The target is the photosystem II reaction center Psb28 protein of Prochlorococcus marinus: MSSSKINPAIQFYEGVDETAIPEIRLTRSKDGKTGQAIFVFQKPDALSEATTGDITGMTLIDDEGALKTREVKARFLNGEPSAIEATYTWKTESDFERFMRFAERYAKKNGLGYSSK

The starting antibody Fv, with heavy (HC) and light (LC) chains each numbered sequentially: VH: EVQLVESGGGLVQPGGSLRLSCAASGFTFSDSYMNWVRQAPGKGLEWVGEILKKEDGGTTHYAESVKGRFTISRDDSKNSLYLQMNSLKTEDTAVYYCARQNPSILKPDGDHNEEEPWGQGTTVTVSS VL: DIVMTQTPLSLSVTPGQPASISCKSSQSFPVELANPFRNWVLQKPGQSPQRLIYEASKRASGVPDRFSGSGSGTDFTLKISRVEAEDVGVYYCMQTVRGMTFGQGTKLEIK

Backbone model:
Amino acid sequence: MSSSKINPAIQFYEGVDETAIPEIRLTRSKDGKTGQAIFVFQKPDALSEATTGDITGMTLIDDEGALKTREVKARFLNGEPSAIEATYTWKTESDFERFMRFAERYAKKNGLGYSSK
Amino acid sequence: EVQLVESGGGLVQPGGSLRLSCAASGFTFSDSYMNWVRQAPGKGLEWVGEILKKEDGGTTHYAESVKGRFTISRDDSKNSLYLQMNSLKTEDTAVYYCARQNPSILKPDGDHNEEEPWGQGTTVTVSS
Amino acid sequence: DIVMTQTPLSLSVTPGQPASISCKSSQSFPVELANPFRNWVLQKPGQSPQRLIYEASKRASGVPDRFSGSGSGTDFTLKISRVEAEDVGVYYCMQTVRGMTFGQGTKLEIK
């Protein structure tokens, strides 16, 4: 067996890869000591399957393992959930570097590029 | 036309105060991160501080050399950026530039680039 | 804190000849991760700074194709394939990971 590579993925439920592709905005937290990435998923699979379950977090997965956040909010349109906003926060330069390796791998797999809008 | 114009520079004694302004036009100011950068005579560029766009919290961050003495603010309704400088020192003597920085967003087929202009600068001289 | 170190600090170049400026960051990034954060800025004599290269290798509007940028790991490079008289000025590498951090500048002059 020649491959042990784990494809980069985002999960809202353990073991279930989200297929909706988010926009990921890099910014700084309010206190200025940390940075954060804000993910916005329009009409993600997790909302269609989660009508009866709880979404308590987001997991970012690649060859190096998993990064987790519990800062996840649903957004509603006409009383129905329509988007998920999730925030991943890093505290150190090393944590930022680890996050950016995930982001690059994910971006390559899914055809994401950098934009100012 | 995308433009940034600084004003408010002048001669001030050590310990004094001065307020710089930066007027923006030709782009959506409220969507921009804004920076102040200075250049002492004969020296290189030195970052002074930033202010994020309101949507991202509107927070400010400063170089250690100015922290506690300088305050950055913005007024999106006037397309204006400000730098309040207090307790000025002779080493604060410089040309002060404002500069636009765009957010960085990963998205499908992302390739949209907007201009990141610099102003022409305003000169602050701190001398007895 | 991120430190940006440029080499050389001064260049004197015969018109038509190539020039190369290196920048080393104290913080290591893969080239692709560093693209949005790696920039080159030119300050021509008597002028304000202007963006030259963004995202490590993309030319700003109006910048001739004789300018190119590249990078790997902690190192990134600006190259000018054929220096012209209008290229004189001070070149700064800049990162935008946290605020803006500038290299010391490289003064380019014509022999």

All structures and binding effects here come from computation rather than measurement.

The HC Lys53Ser mutant is predicted to bind about as well as the starting design, which remains the incumbent. Lysine puts a positive charge near target Arg25, whereas serine only grazes that residue. Removing the like-charge pairing brings no clear gain in this setting.

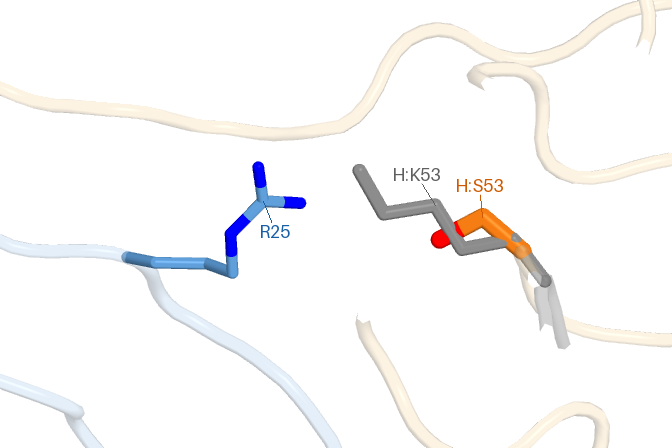
HC Lys53Ser beside target Arg25, with the old side chain gray, the new one orange and the target residue blue. Each close-up shows one of several predicted models, with close polar atoms joined by dashes; some don't hold up in repeat predictions, and the text doesn't count them.

Introduce LC Leu33Met, Phe37Ile and Val97Gln, and predicted binding declines. LC Met33 and Gln97 both touch target Phe96, but LC Ile37 loses the contacts that phenylalanine makes with target Leu26 and Phe96. The missing aromatic ring is a plausible cause, though the swap is not tested alone.

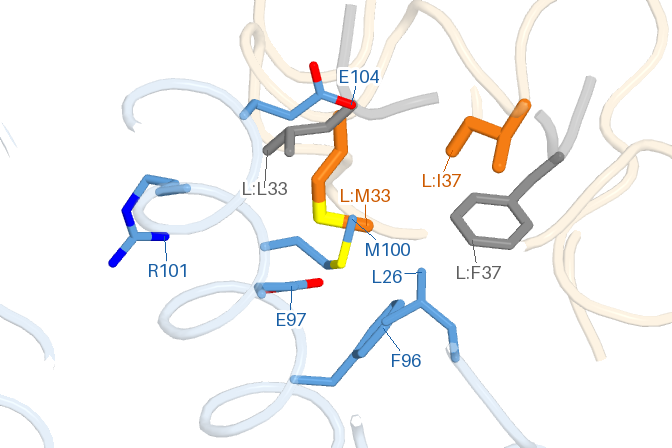
LC Leu33Met and Phe37Ile with target Leu26, Phe96, Met100 and nearby residues.

Swapped into the incumbent together, HC Tyr33Trp and Asp109Asn with LC Pro30Val and Gly99Leu boost predicted binding, and all four are carried forward. HC Trp33 trades tyrosine's hydrogen bond to target Thr27 for packing against Thr27 and Arg28, which may suit its broader ring. HC Asn109 keeps the backbone hydrogen bond to target Gly111, and the two LC positions hardly reach the target. No single swap can take the credit.

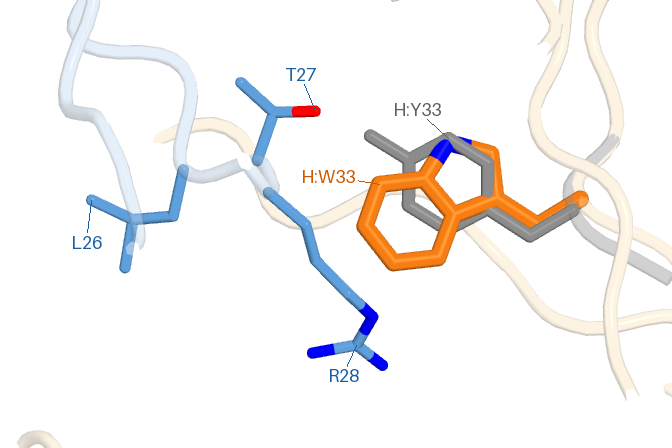
HC Tyr33Trp with target Leu26, Thr27 and Arg28.

The HC Asp111Lys mutant is modelled as roughly the incumbent's equal and is not kept. Either residue forms a backbone hydrogen bond with target Tyr114. That bond does not involve the side chain, which probably explains why reversing the charge matters so little.

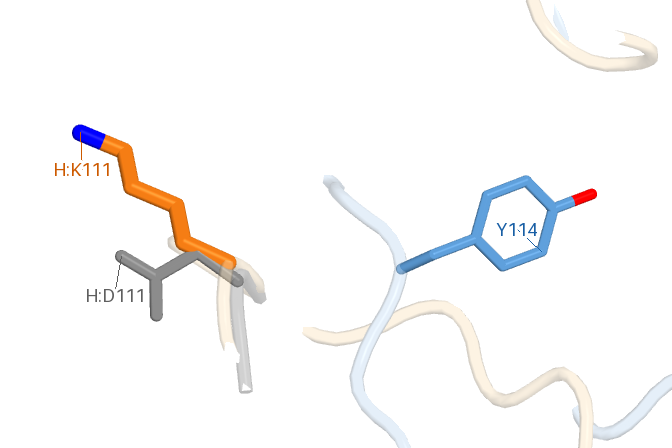
HC Asp111Lys beside target Tyr114.

Make the LC Phe29Val swap and the result is weaker predicted binding. Both side chains rest against Phe96 on a target helix, but the small, branched valine probably covers that ring less well than another aromatic does.

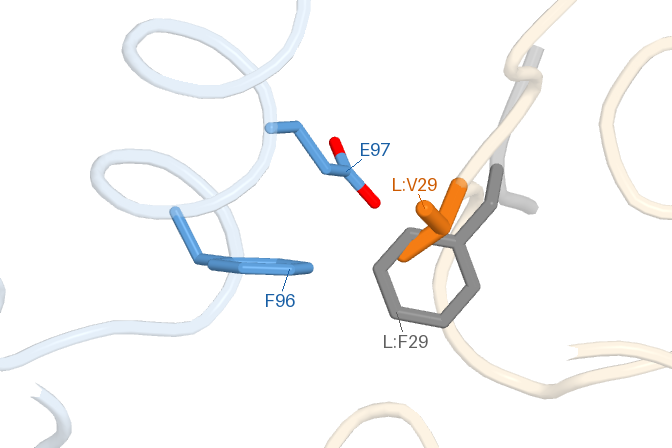
LC Phe29Val with target Phe96 and Glu97.

Placed in the incumbent, LC Leu99Lys impairs computed binding. Neither residue does more than brush target Arg28. Bringing a positive charge near that arginine may be unfavorable, although no close repulsion appears in the model.

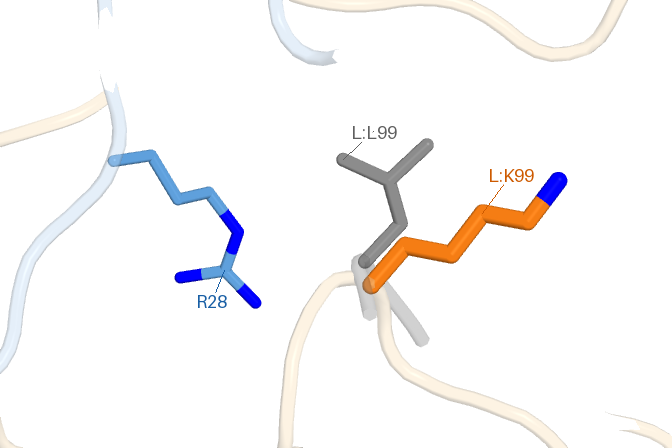
LC Leu99Lys beside target Arg28.

The mutant with LC Gln27Arg, Phe37Trp and Glu55Leu is expected to bind about as well as the incumbent, which stays. LC Arg27 adds a salt bridge to target Glu93, while LC Trp37 loses phenylalanine's contact with target Leu26. LC position 55 has no lasting contact either way. The gain and the loss may cancel.

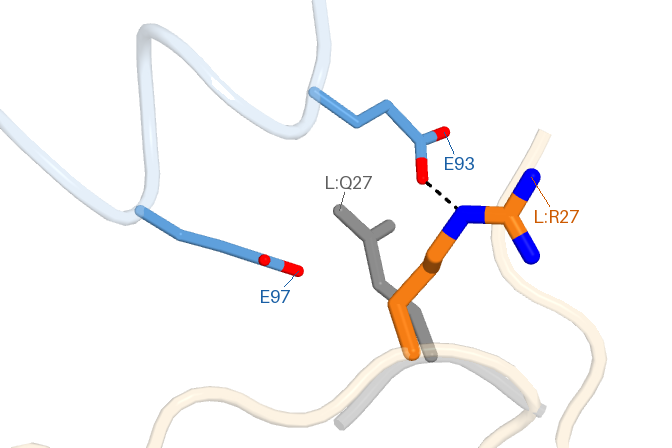
LC Gln27Arg with target Glu93 and Glu97.

Introduce HC Asn109Gln and predicted binding falls. The backbone hydrogen bond to target Gly111 disappears, the antibody shifts on the target, and HC Glu50 loses its salt bridge to target Arg28. Aspartate and asparagine can both support the backbone bond, so glutamine's extra methylene may favor a different loop shape.

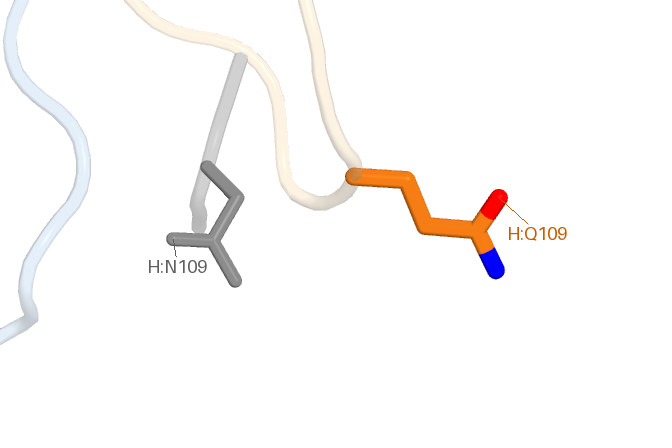
HC Asn109Gln, with the old binder overlaid on the new pose and no target residue near enough to draw.

Swapped in as a set, HC Ser104Gln, HC Ile105Gln and LC Val31Ile weaken modelled binding. Both glutamines keep their backbone hydrogen bonds, but HC Gln105 replaces isoleucine's packing against target Lys117 with a hydrogen bond to its backbone. LC Ile31 loses touch with target Glu104. One possible cost is a polar amide where isoleucine can lie along the hydrocarbon parts of target Arg25 and Lys117.

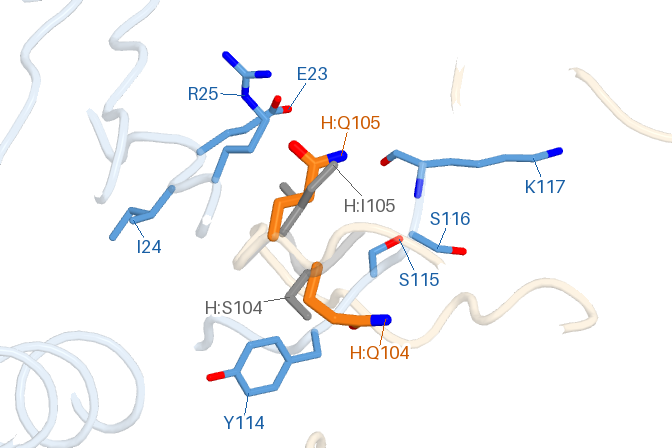
HC Ile105Gln and Ser104Gln with target Arg25, Tyr114, Ser115, Lys117 and their neighbors.

The mutant combining HC Glu55Gly and Ile105Val with LC Val31Thr and Leu33Ile is a worse predicted binder than the incumbent. HC Gly55 gives up a salt bridge to target Arg25, and LC Thr31 withdraws from target Met100 and Arg101. HC Val105 and LC Ile33 retain their predecessors' partners. Glycine's flexibility or valine's shorter reach could contribute, but the effects cannot be separated.

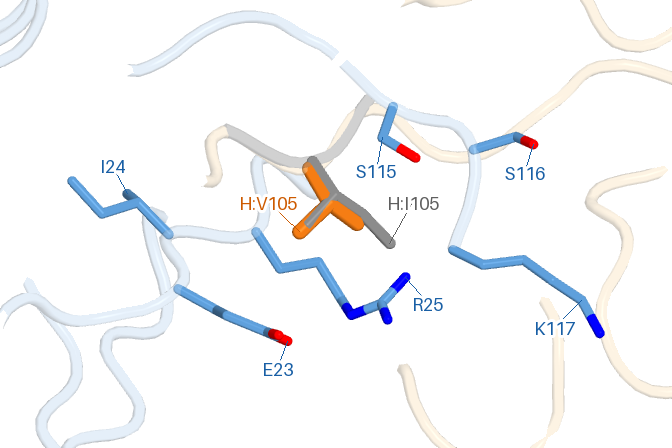
HC Ile105Val with target Arg25, Ser115, Lys117 and adjacent residues.

Combine HC Ile105Val with LC Val31Thr and Pro36Leu, and computed binding drops. Here HC Val105 loses contact with target Lys117, LC Thr31 keeps target Met100 and Arg101 but not Glu104, and LC Leu36 meets target Tyr114 as proline does. The repeated decline with HC Val105 fits a preference for isoleucine, though both mutants also share LC Thr31.

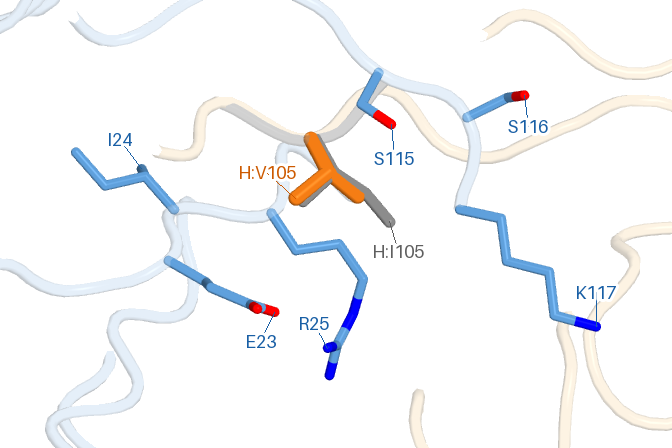
HC Ile105Val with the target stretches Glu23 to Arg25 and Ser115 to Lys117.

Added to the incumbent, HC Ser104Val, Asp111Lys, His112Ser and Glu114Ser impair predicted binding. HC Val104 keeps its backbone bond to target Leu26 and adds packing there. However, HC Ser112 lacks histidine's contacts with target Ser115, Ser116 and Lys117, and HC Ser114 loses the salt bridge to Lys117. Since HC Asp111Lys alone changes little, the two serines are the likelier cause.

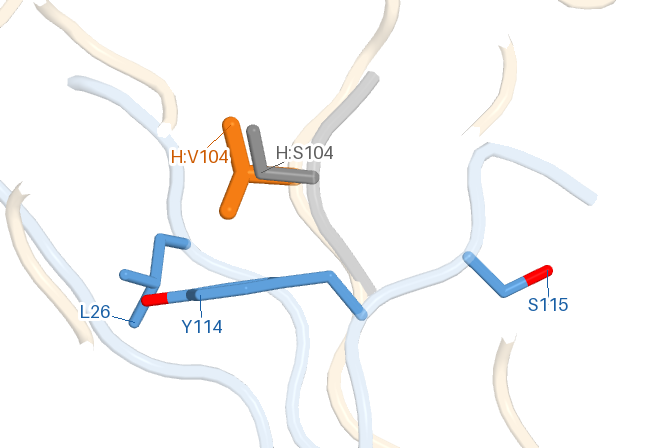
HC Ser104Val with target Leu26, Tyr114 and Ser115.

The mutant carrying HC Glu55Trp, HC Ile105Glu and LC Glu55Val is predicted to bind far worse than the incumbent. HC Glu105 retains the backbone bond to target Ser115, but leaves target Lys117 and sets a negative charge near target Glu23. HC Trp55 forfeits the salt bridge to target Arg25, while LC position 55 stays out of contact. Repulsion in place of nonpolar packing probably contributes to the loss.

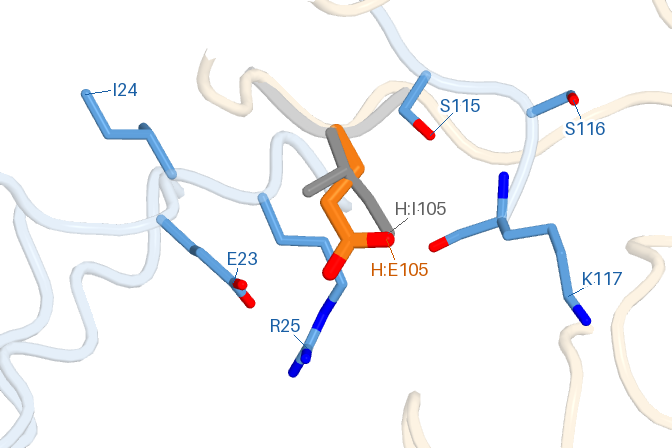
HC Ile105Glu with target Glu23, Arg25, Ser115, Lys117 and their neighbors.

Introduce HC Lys53Ser into the present incumbent and predicted binding improves, so the swap is carried forward. Both residues only skim target Arg25, but nearby HC Asp56 gains packing against it and a hydrogen bond to target Thr27, and HC Leu52 reaches target Arg28. The smaller residue may let the loop settle. The same swap is neutral in the starting design, so its value appears to depend on the surrounding sequence.

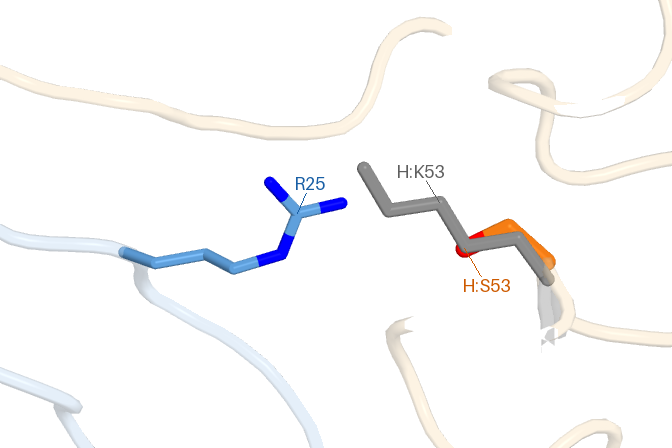
HC Lys53Ser next to target Arg25.

Swapped in together, HC Leu106Tyr, HC Glu114Asn and LC Leu99Gln severely impair expected binding. The mutant cannot be placed reliably on the target, so its contacts are unknown. In the incumbent, HC Leu106 nestles among target Ile24, Leu112, Gly113 and Tyr114, where tyrosine may be too bulky. HC Glu114 offers only a backbone hydrogen bond to target Ser116, and LC Leu99 scarcely meets target Arg28.

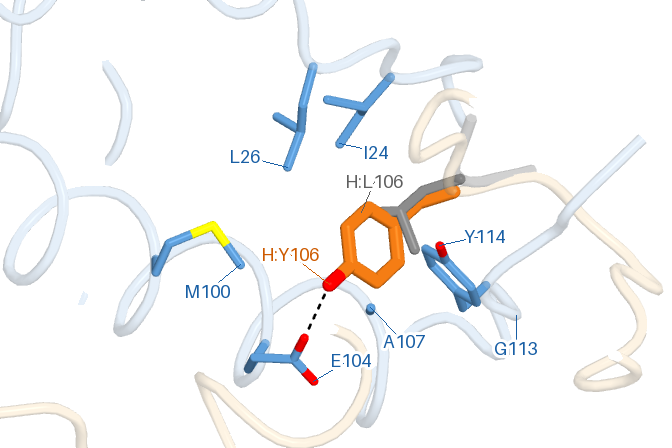
HC Leu106Tyr with target Ile24, Leu26, Ala107, Tyr114 and surrounding residues.

The mutant with HC Glu55Tyr, Lys107Asn, Asp111Ser and Glu114Asn is computed to be a much poorer binder than the incumbent. HC Asn107 still touches target Glu23 but lacks lysine's salt bridge to it and the hydrogen bonds to target Gly113 and Lys117. HC Asn114 loses contact, and the pose moves. New hydrogen bonds from HC Tyr55 to target Arg75 and Glu85, and from HC Ser111 to target Ser116, do not compensate. This suggests that HC Lys107 is an anchor, without isolating it.

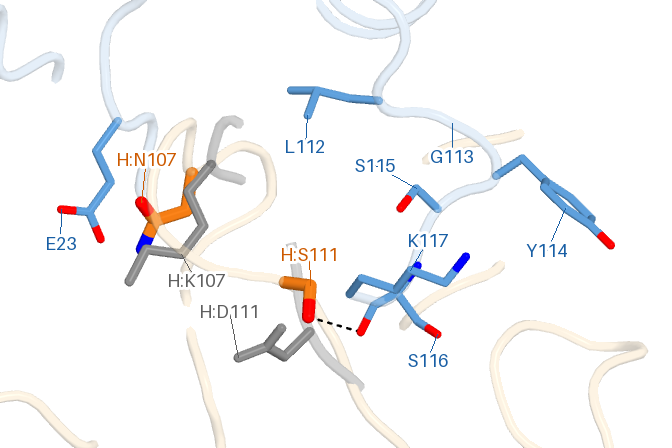
HC Lys107Asn and Asp111Ser with target Glu23 and Leu112 through Lys117.

Introduce HC Glu55Ala, HC Ser104Val and LC Val31Thr, and predicted binding improves, making this mutant the incumbent. HC Val104 keeps serine's backbone bond to target Leu26 and its packing against Leu26 and Tyr114, hydrophobic neighbors that plausibly suit valine better. HC Ala55 gives up the salt bridge to target Arg25, and LC Thr31 loses most of valine's contact with the target helix. Those contacts seem dispensable here, but the source of the gain is not isolated.

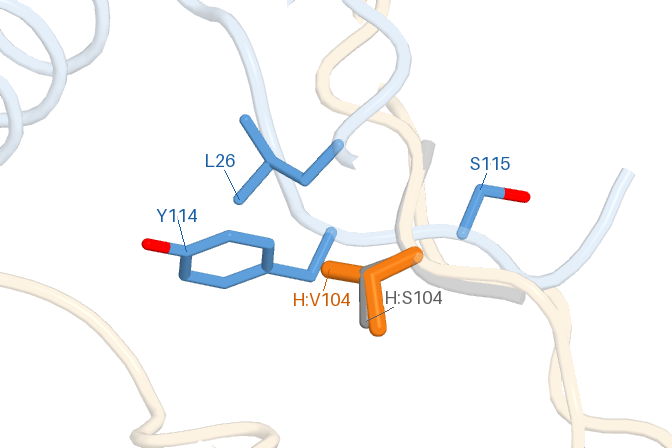
HC Ser104Val beside target Leu26, Tyr114 and Ser115.

The best design overall carries HC Tyr33Trp, Lys53Ser, Glu55Ala, Ser104Val and Asp109Asn, with LC Pro30Val, Val31Thr and Gly99Leu. It is predicted to bind far better than the start, and its interface is modelled with confidence.

Its sequence: VH: EVQLVESGGGLVQPGGSLRLSCAASGFTFSDSWMNWVRQAPGKGLEWVGEILSKADGGTTHYAESVKGRFTISRDDSKNSLYLQMNSLKTEDTAVYYCARQNPVILKPNGDHNEEEPWGQGTTVTVSS VL: DIVMTQTPLSLSVTPGQPASISCKSSQSFVTELANPFRNWVLQKPGQSPQRLIYEASKRASGVPDRFSGSGSGTDFTLKISRVEAEDVGVYYCMQTVRLMTFGQGTKLEIK

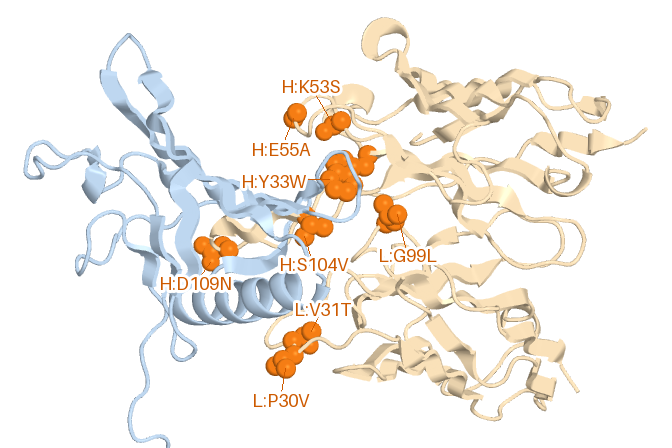
The whole final complex, with the target pale blue, the binder pale orange and the side chains that differ from the start as orange spheres.

The predictions favor a binder whose third HC loop pairs its backbone with target Ile24 and Leu26 and with the target stretch from Gly111 to Ser116. The favored loop has aliphatic side chains at HC Val104, Ile105 and Leu106, a positive HC Lys107 facing target Glu23, a short HC Asn109, and HC His112 against the target's tail. Around target Arg25, Thr27 and Arg28, the best model uses the broad ring of HC Trp33 and acids at HC Glu50 and Asp56, with small residues at HC 53 and 55. Aromatic LC Phe29 and Phe37 cover target Phe96, while LC Arg98 and Glu32 form salt bridges to target Glu93 and Lys108, respectively.

Single swaps argue against shrinking LC Phe29, lengthening HC Asn109 or placing lysine at LC 99. With less certainty, because the swaps come in groups, the predictions also disfavor polar, acidic or smaller residues at HC 105, a bulky ring at HC 106, and removing the side-chain contacts of HC Lys107 or His112.